The target was a luciferase domain-containing protein, or possibly one domain of it, from a Chloroflexota bacterium. Its binding site consisted mainly of loops and neighboring strands, with exposed hydrophobic side chains among polar and charged ones.

Target sequence: MDETTTRRPSGVAAQIRGTVETWDGVSIHPHRFGGLEFRAGGRELGHLHGDALADLLLPKSVHDQAISDGRAQPHHVLPQSNWVSVYIREPEQVQDVVDLLHAAYDRAIKHPVRDRASE

The starting design was a 69-residue minibinder: SIIDSYDLSPEQKALLYKMAVEMPKIYANVKKAHGGRFTPKAQKEFADKMVKNFGLKEDEVYDMYFNDQ

Computed backbone of the complex, before any changes:
Amino acid sequence: MDETTTRRPSGVAAQIRGTVETWDGVSIHPHRFGGLEFRAGGRELGHLHGDALADLLLPKSVHDQAISDGRAQPHHVLPQSNWVSVYIREPEQVQDVVDLLHAAYDRAIKHPVRDRASE
Amino acid sequence: SIIDSYDLSPEQKALLYKMAVEMPKIYANVKKAHGGRFTPKAQKEFADKMVKNFGLKEDEVYDMYFNDQ
Repeated sequence: MDETTTRRPSGVAAQIRGTVETWDGVSIHPHRFGGLEFRAGGRELGHLHGDALADLLLPKSVHDQAISDGRAQPHHVLPQSNWVSVYIREPEQVQDVVDLLHAAYDRAIKHPVRDRASE
Repeated sequence: SIIDSYDLSPEQKALLYKMAVEMPKIYANVKKAHGGRFTPKAQKEFADKMVKNFGLKEDEVYDMYFNDQ
């Protein structure tokens, strides 16, 4: 077995979920268009479509920087929004997704939706 | 297209394709109608169209497009 020759990462959704679910106040839900959706503070942080695609809702500055430094691309459906798409092709990108989700998480905790709290 | 690879119903795929085609046009048109800016009035007009045409929730639209926080 040769873990270094695998270019398509496997278990990506499980790895991301395994880290993100430990964050205080995070919940996991089915996403409307399939996959796993992460929420905190009454806001969606992002969602995963299988092991190959993460769609993340980022603060404006983080969105712009992630696209500028090549970690993410404009969202494949909503390119004018603060969503980004990360097409996961390398194992190293799992940490990029986790880091971006953490930025979304920090915003969500700092600015929660008050009247339906975390829903 | 990435949408075709999703395990979704034909109706859900059709909605995603409609969003991909129409939402950029609505965005540009509302922005142009308000002097090239998303003033509070323009943001509300855009959000109302998103709710009506695509079944989005108003607070989701603000989070997606106008999150200044």

Every structure and binding outcome described here was a computer prediction, with no experimental measurement behind it. Each variant was built from, and compared with, the best design so far, called the incumbent.

At the start, the binder's N-terminal loop lay against target H49, L53, H76 and V77. Its first helix ran from target F33 to L78 and Q80, while its third helix met the target's Q80 to W83 segment and formed salt bridges with R43 and R107.

Trial 1 made M23A and A28E in the first helix, and computed binding went up sharply. The methionine had rested on target L78, which alanine only grazed, and binder M19 now settled against that leucine. Position 28, formerly without a steady partner, gained a light contact with target Q80. A smaller residue at 23 may have let the helix seat better, although the two effects could not be separated. Both mutations were kept.

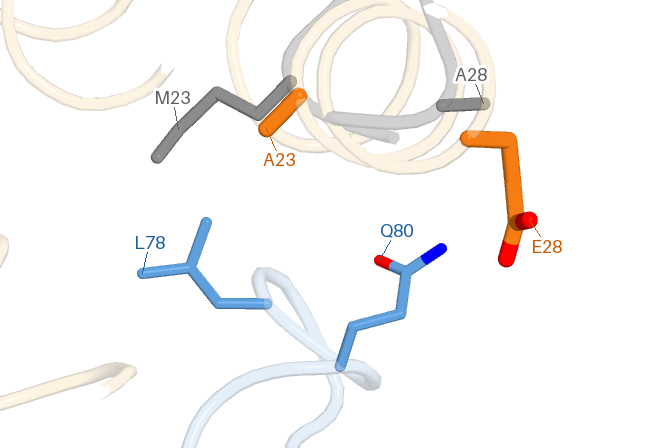
M23A and A28E near target L78 and Q80, with old side chains in gray, new ones in orange and target residues in blue. In every panel, a dashed line is a polar contact in that particular model; the text goes by what most predictions agree on, which may be fewer bonds.

Trial 2, L8A in the N-terminal loop, scored above the incumbent. Alanine still lay against target F33. Binder Y6 traded target L53 for F33, and binder M19 reached target V77, although binder Q12 lost its hydrogen bond to the target R32 backbone. Trimming the leucine probably made room around the aromatic ring. L8A was carried forward.

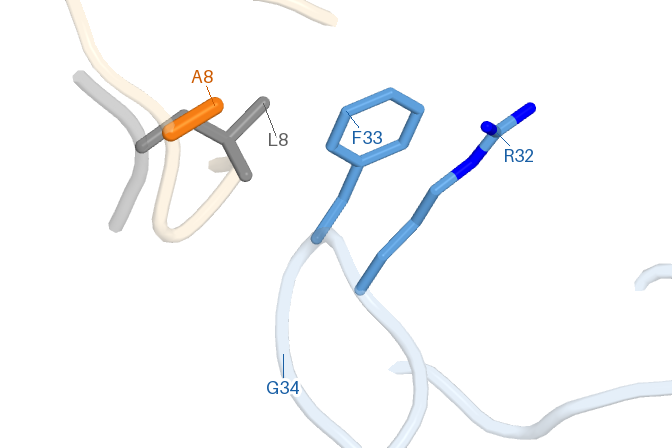
L8A beside target R32, F33 and G34.

Trial 3 combined I3S in the same loop with Y27N in the first helix, and computed binding fell steeply. I3 had covered target V77 and Y27 had leaned on target Q80, but neither small polar replacement held a steady contact. The binder shifted, and its I2 and Y6 lost interactions with target H76. Either mutation could have been responsible, and neither was kept.

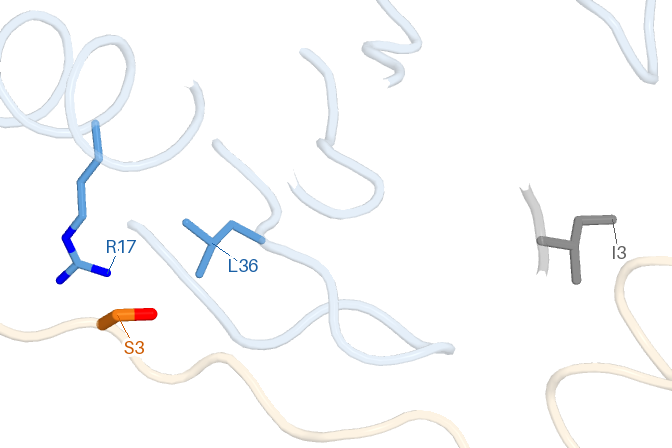
I3S with target R17 and L36, the old binder overlaid on the new pose.

Trial 4, M19K in the first helix with Y65V in the third, scored far below the incumbent. M19 had covered target V77 and L78, and Y65 had lain along target Q80 and S81. The variant could not be placed reliably, so its contacts were unknown. Putting a charge against hydrophobic residues and removing a broad ring were both plausible costs.

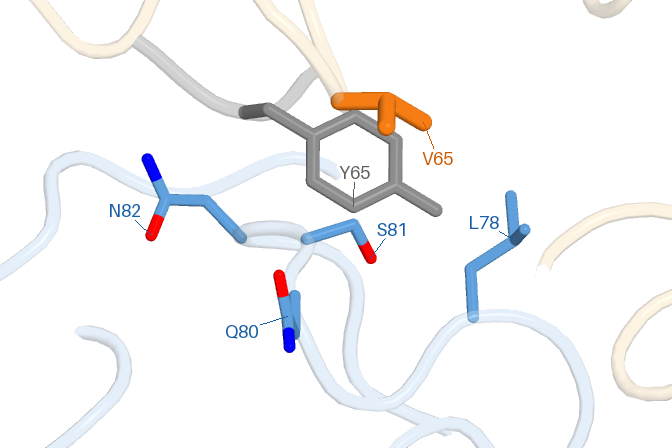
Y65V with target L78, Q80, S81 and N82.

Trial 5 introduced A23Y alone, which was expected to hurt binding greatly. Tyrosine made fuller contact with target L78 than alanine had, but binder M19 came away from target V77 and L78, and the backbone of binder P24 lost its hydrogen bond to target Q80. The bulky ring apparently held the helix off this loop, a reading consistent with trial 1.

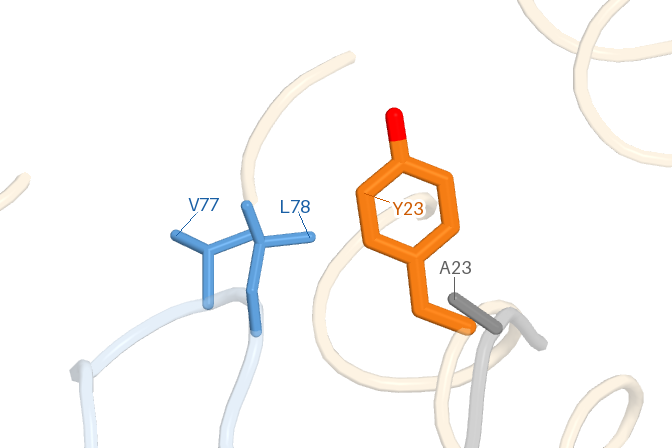
A23Y next to target V77 and L78.

Trial 6 paired I2R with Y65G, and computed binding went down. In the N-terminal loop, arginine retained the isoleucine's contacts with target L53 and Y87 but not H76. Glycine, lacking a side chain, only brushed the target's Q80 to N82 stretch. Thinner packing at either position could have explained the decline.

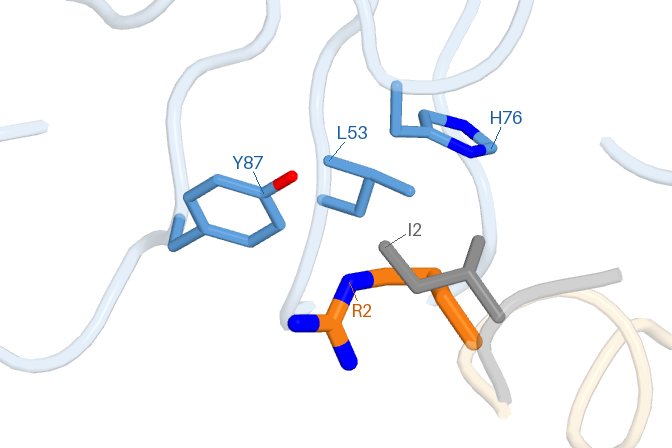
I2R among target L53, H76 and Y87.

Trial 7 made Y65N by itself and scored far below the incumbent. Asparagine scarcely reached target Q80 and S81, where the ring had rested. The binder moved, separating its M19 from target L78 and its P24 from target P79 and Q80. New salt bridges to target R32 and R39 did not compensate, and binder K57 came near the like charge of R39. This single change suggested that the tyrosine helped position the whole binder.

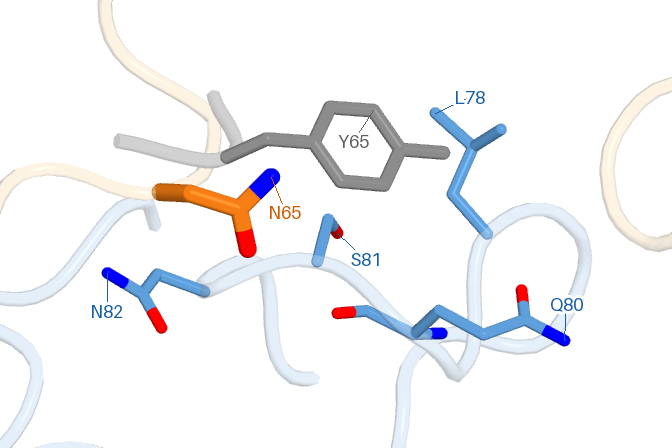
Y65N alongside target L78, Q80, S81 and N82.

In trial 8, L16F and M64E sent computed binding far down. L16, in the first helix, had touched target F33. M64, in the third, had nestled against target L78 and W83 while sharing a backbone hydrogen bond with target N82. No dependable pose emerged for the variant. Burying a carboxylate there was likely costly, though the larger phenylalanine might also have crowded target F33.

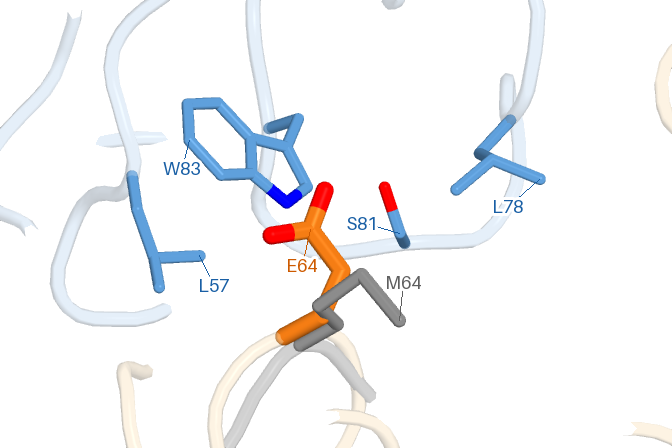
M64E with target L57, L78, S81 and W83, the variant overlaid on the earlier pose.

Trial 9, I3M with Y65S, scored far below the incumbent. The original residues had contacted target V77 and target Q80 and S81, respectively, but the variant's placement was too uncertain to assign new contacts. Given trial 7, losing the tyrosine may have been enough, leaving the effect of I3M unresolved.

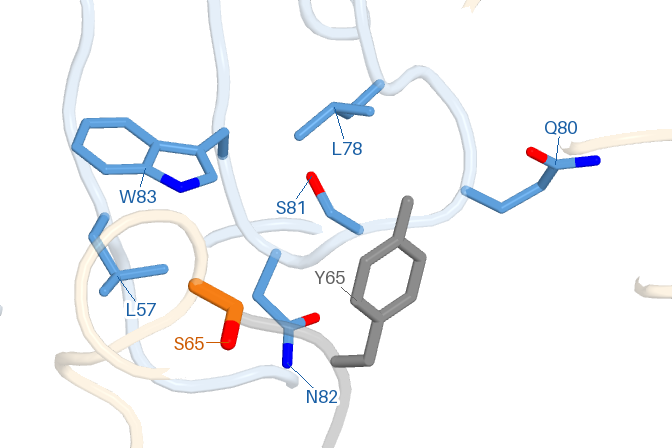
Y65S near target Q80, S81, N82 and W83, the variant overlaid on the earlier pose.

Trial 10 joined P24Y in the first helix to N67L in the C-terminal loop, a pair expected to hurt binding severely. Proline had fitted against target P79 and hydrogen bonded through its backbone to Q80, whereas tyrosine merely leaned on Q80. Leucine packed against target R107 and H111, improving on the asparagine's faint contacts, but binder I2 and Y6 lost interactions with target H76. Extra contact at the edge apparently could not repay these losses.

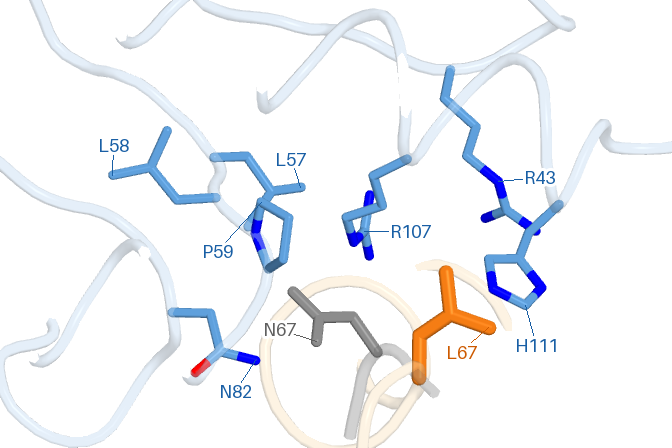
N67L with nearby target residues including N82, R107 and H111.

Trial 11 made Y27A and D63S, and computed binding stayed about level. Alanine still contacted target Q80, while serine in the third helix gave up the aspartate's salt bridges to target R43 and R107. Neither the ring nor the charge seemed essential, perhaps because exposed salt bridges compete with water. This also cast suspicion on I3S in trial 3, although Y27N need not have behaved like Y27A. The incumbent remained.

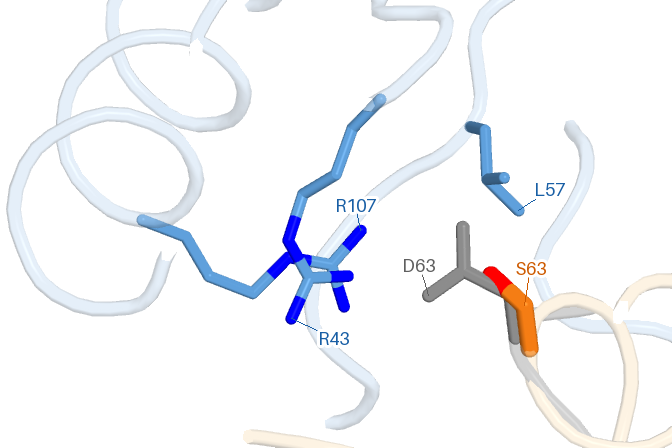
D63S facing target R43, L57 and R107.

Trial 12, M50E in the second helix, scored about the same as the incumbent and was not kept. Methionine had only skimmed target L78, and glutamate found no lasting partner. The position was probably peripheral enough to accept a charge.

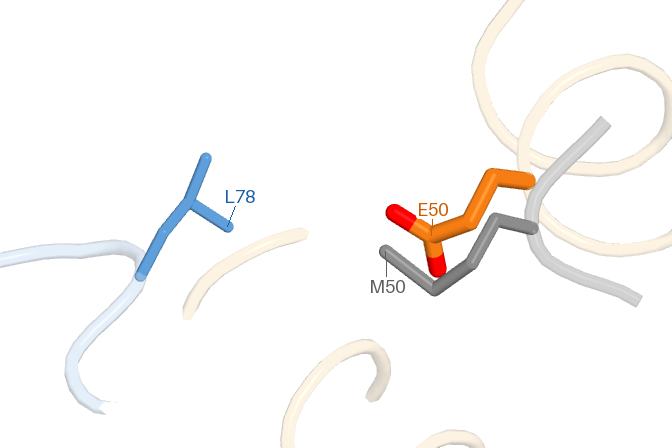
M50E and target L78.

Trial 13 combined D7S with P24T and scored below the incumbent. In the N-terminal loop, serine lost the backbone hydrogen bond that D7 had shared with target F33. Threonine hydrogen bonded to target Q80 but lacked the proline's contact with P79, and binder I2 and Y6 again lost interactions with target H76. A bond to Q80 was evidently not enough to preserve the fit.

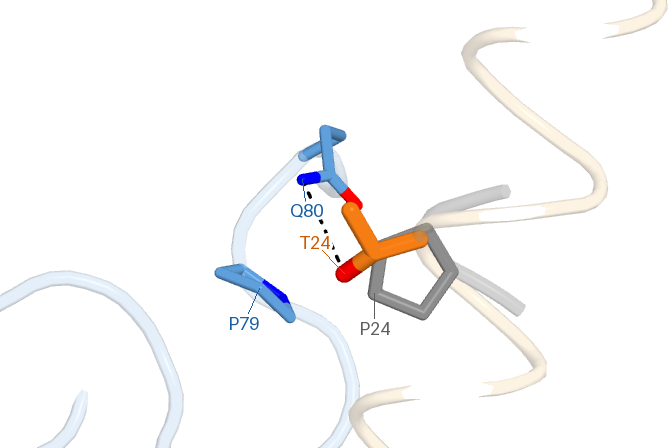
P24T beside target P79 and Q80.

With I3V and Y6E in trial 14, computed binding dropped heavily. Y6 had contacted target F33, H49 and H76 and hydrogen bonded to the last, and glutamate maintained none of this. Valine left target V77 and only grazed H49. The binder shifted, pulling its A8 and L16 off target F33. Loss of the well-connected tyrosine was a likely cause, though it was not tested alone.

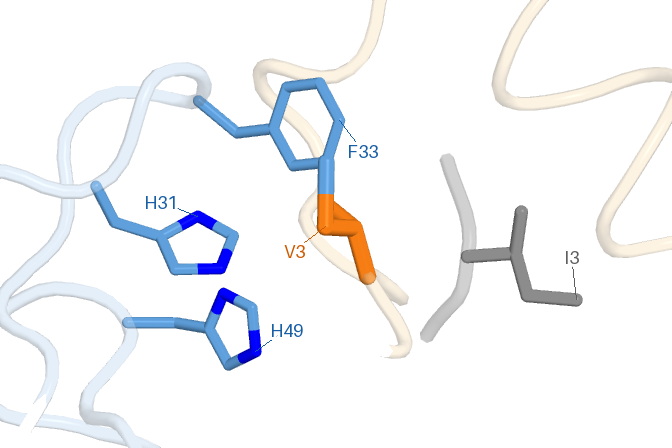
I3V with target H31, F33 and H49, the old binder overlaid on the new pose.

Trial 15, A20G in the first helix, left computed binding essentially unchanged. Removing the methyl group reduced a contact with target V77 to a light touch, suggesting that it had contributed little. Alanine was retained.

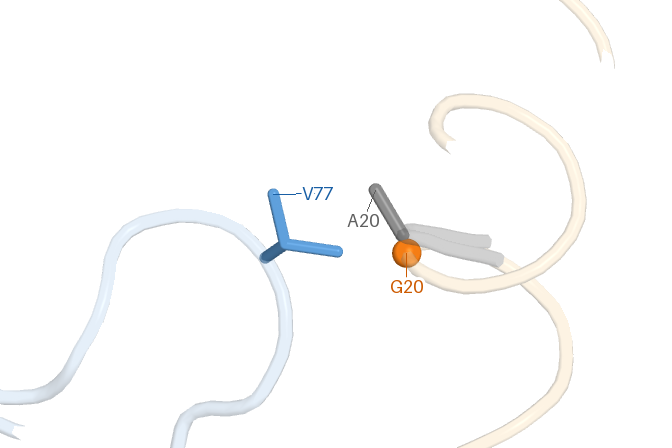
A20G next to target V77.

Trial 16 made two loop mutations, L56F and N67P, which together were expected to help binding. Leucine had made no steady target contact, whereas phenylalanine just reached target R32 and L78. Proline, like asparagine, brushed target N82 and R107. Binder Y6 moved from target F33 back to L53, while binder Q12 and L15 regained their interactions with target R32 and F33, respectively. The same rearrangement had occurred without benefit in trials 11 and 12, so the contacts did not clearly explain the gain. Both mutations were kept.

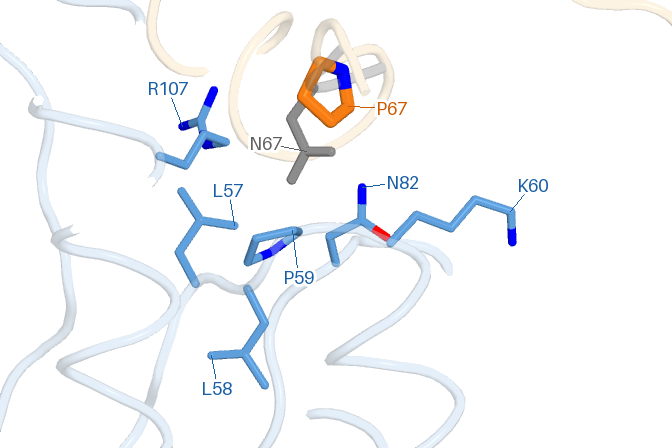
N67P with nearby target residues including P59, N82 and R107.

Trial 17, I2L with P24Q, scored far below the new incumbent. Position 2 left target L53, H76 and Y87 for V77 and L78. Glutamine touched target Q80 but lost the proline's backbone hydrogen bond and its contact with target P79. In the shifted pose, binder Y6 and Q12 also lost their hydrogen bonds to the target. Shape appeared to matter at one or both positions, and neither mutation was kept.

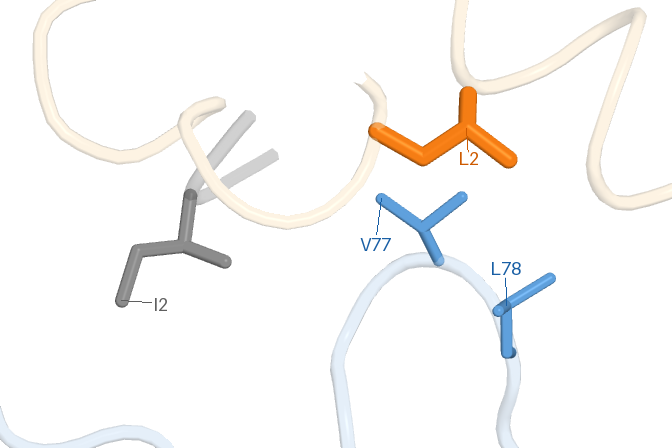
I2L with target V77 and L78, the old binder overlaid on the new pose.

The best design overall came from trial 16 and carried L8A, M23A, A28E, L56F and N67P. It scored far above the start, and its interface was predicted with confidence.

Final sequence: SIIDSYDASPEQKALLYKMAVEAPKIYENVKKAHGGRFTPKAQKEFADKMVKNFGFKEDEVYDMYFPDQ

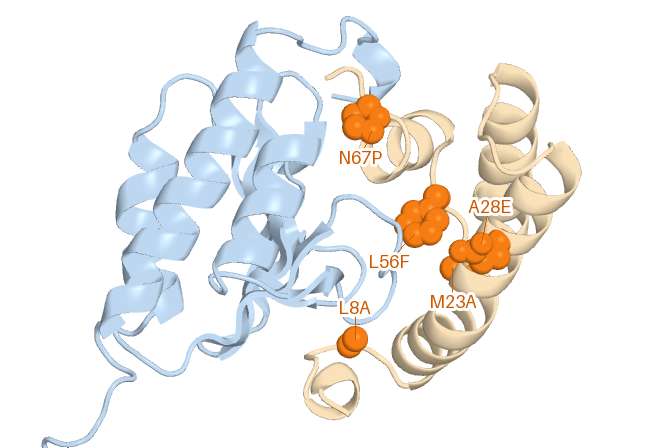
The final complex, with the target in pale blue, the binder in pale orange and side chains that differ from the start as orange spheres.

Taken together, the predictions favored a binder that closely enclosed the target's H76 to W83 segment. The clearest preferences were for a broad tyrosine at binder position 65, against target Q80 and S81, and for small alanines at 23 and 8, beside target L78 and F33. Paired mutations gave less direct support to isoleucines at 2 and 3, tyrosine at 6 bonded to target H76, hydrophobic methionines at 19 and 64 around target L78, and proline at 24 against target P79. Binder Q12, L15 and L16 completed the cover of target F33, and phenylalanine at 56 with proline at 67 was favored as a pair. Positions 20, 27, 50 and 63 each tolerated at least one replacement. The predictions argued against bulk at 23, small residues at 65 and, more tentatively, charges at 6, 19 or 64, as well as any added contact that came at the expense of the fit along the target's H76 to Q80 loop.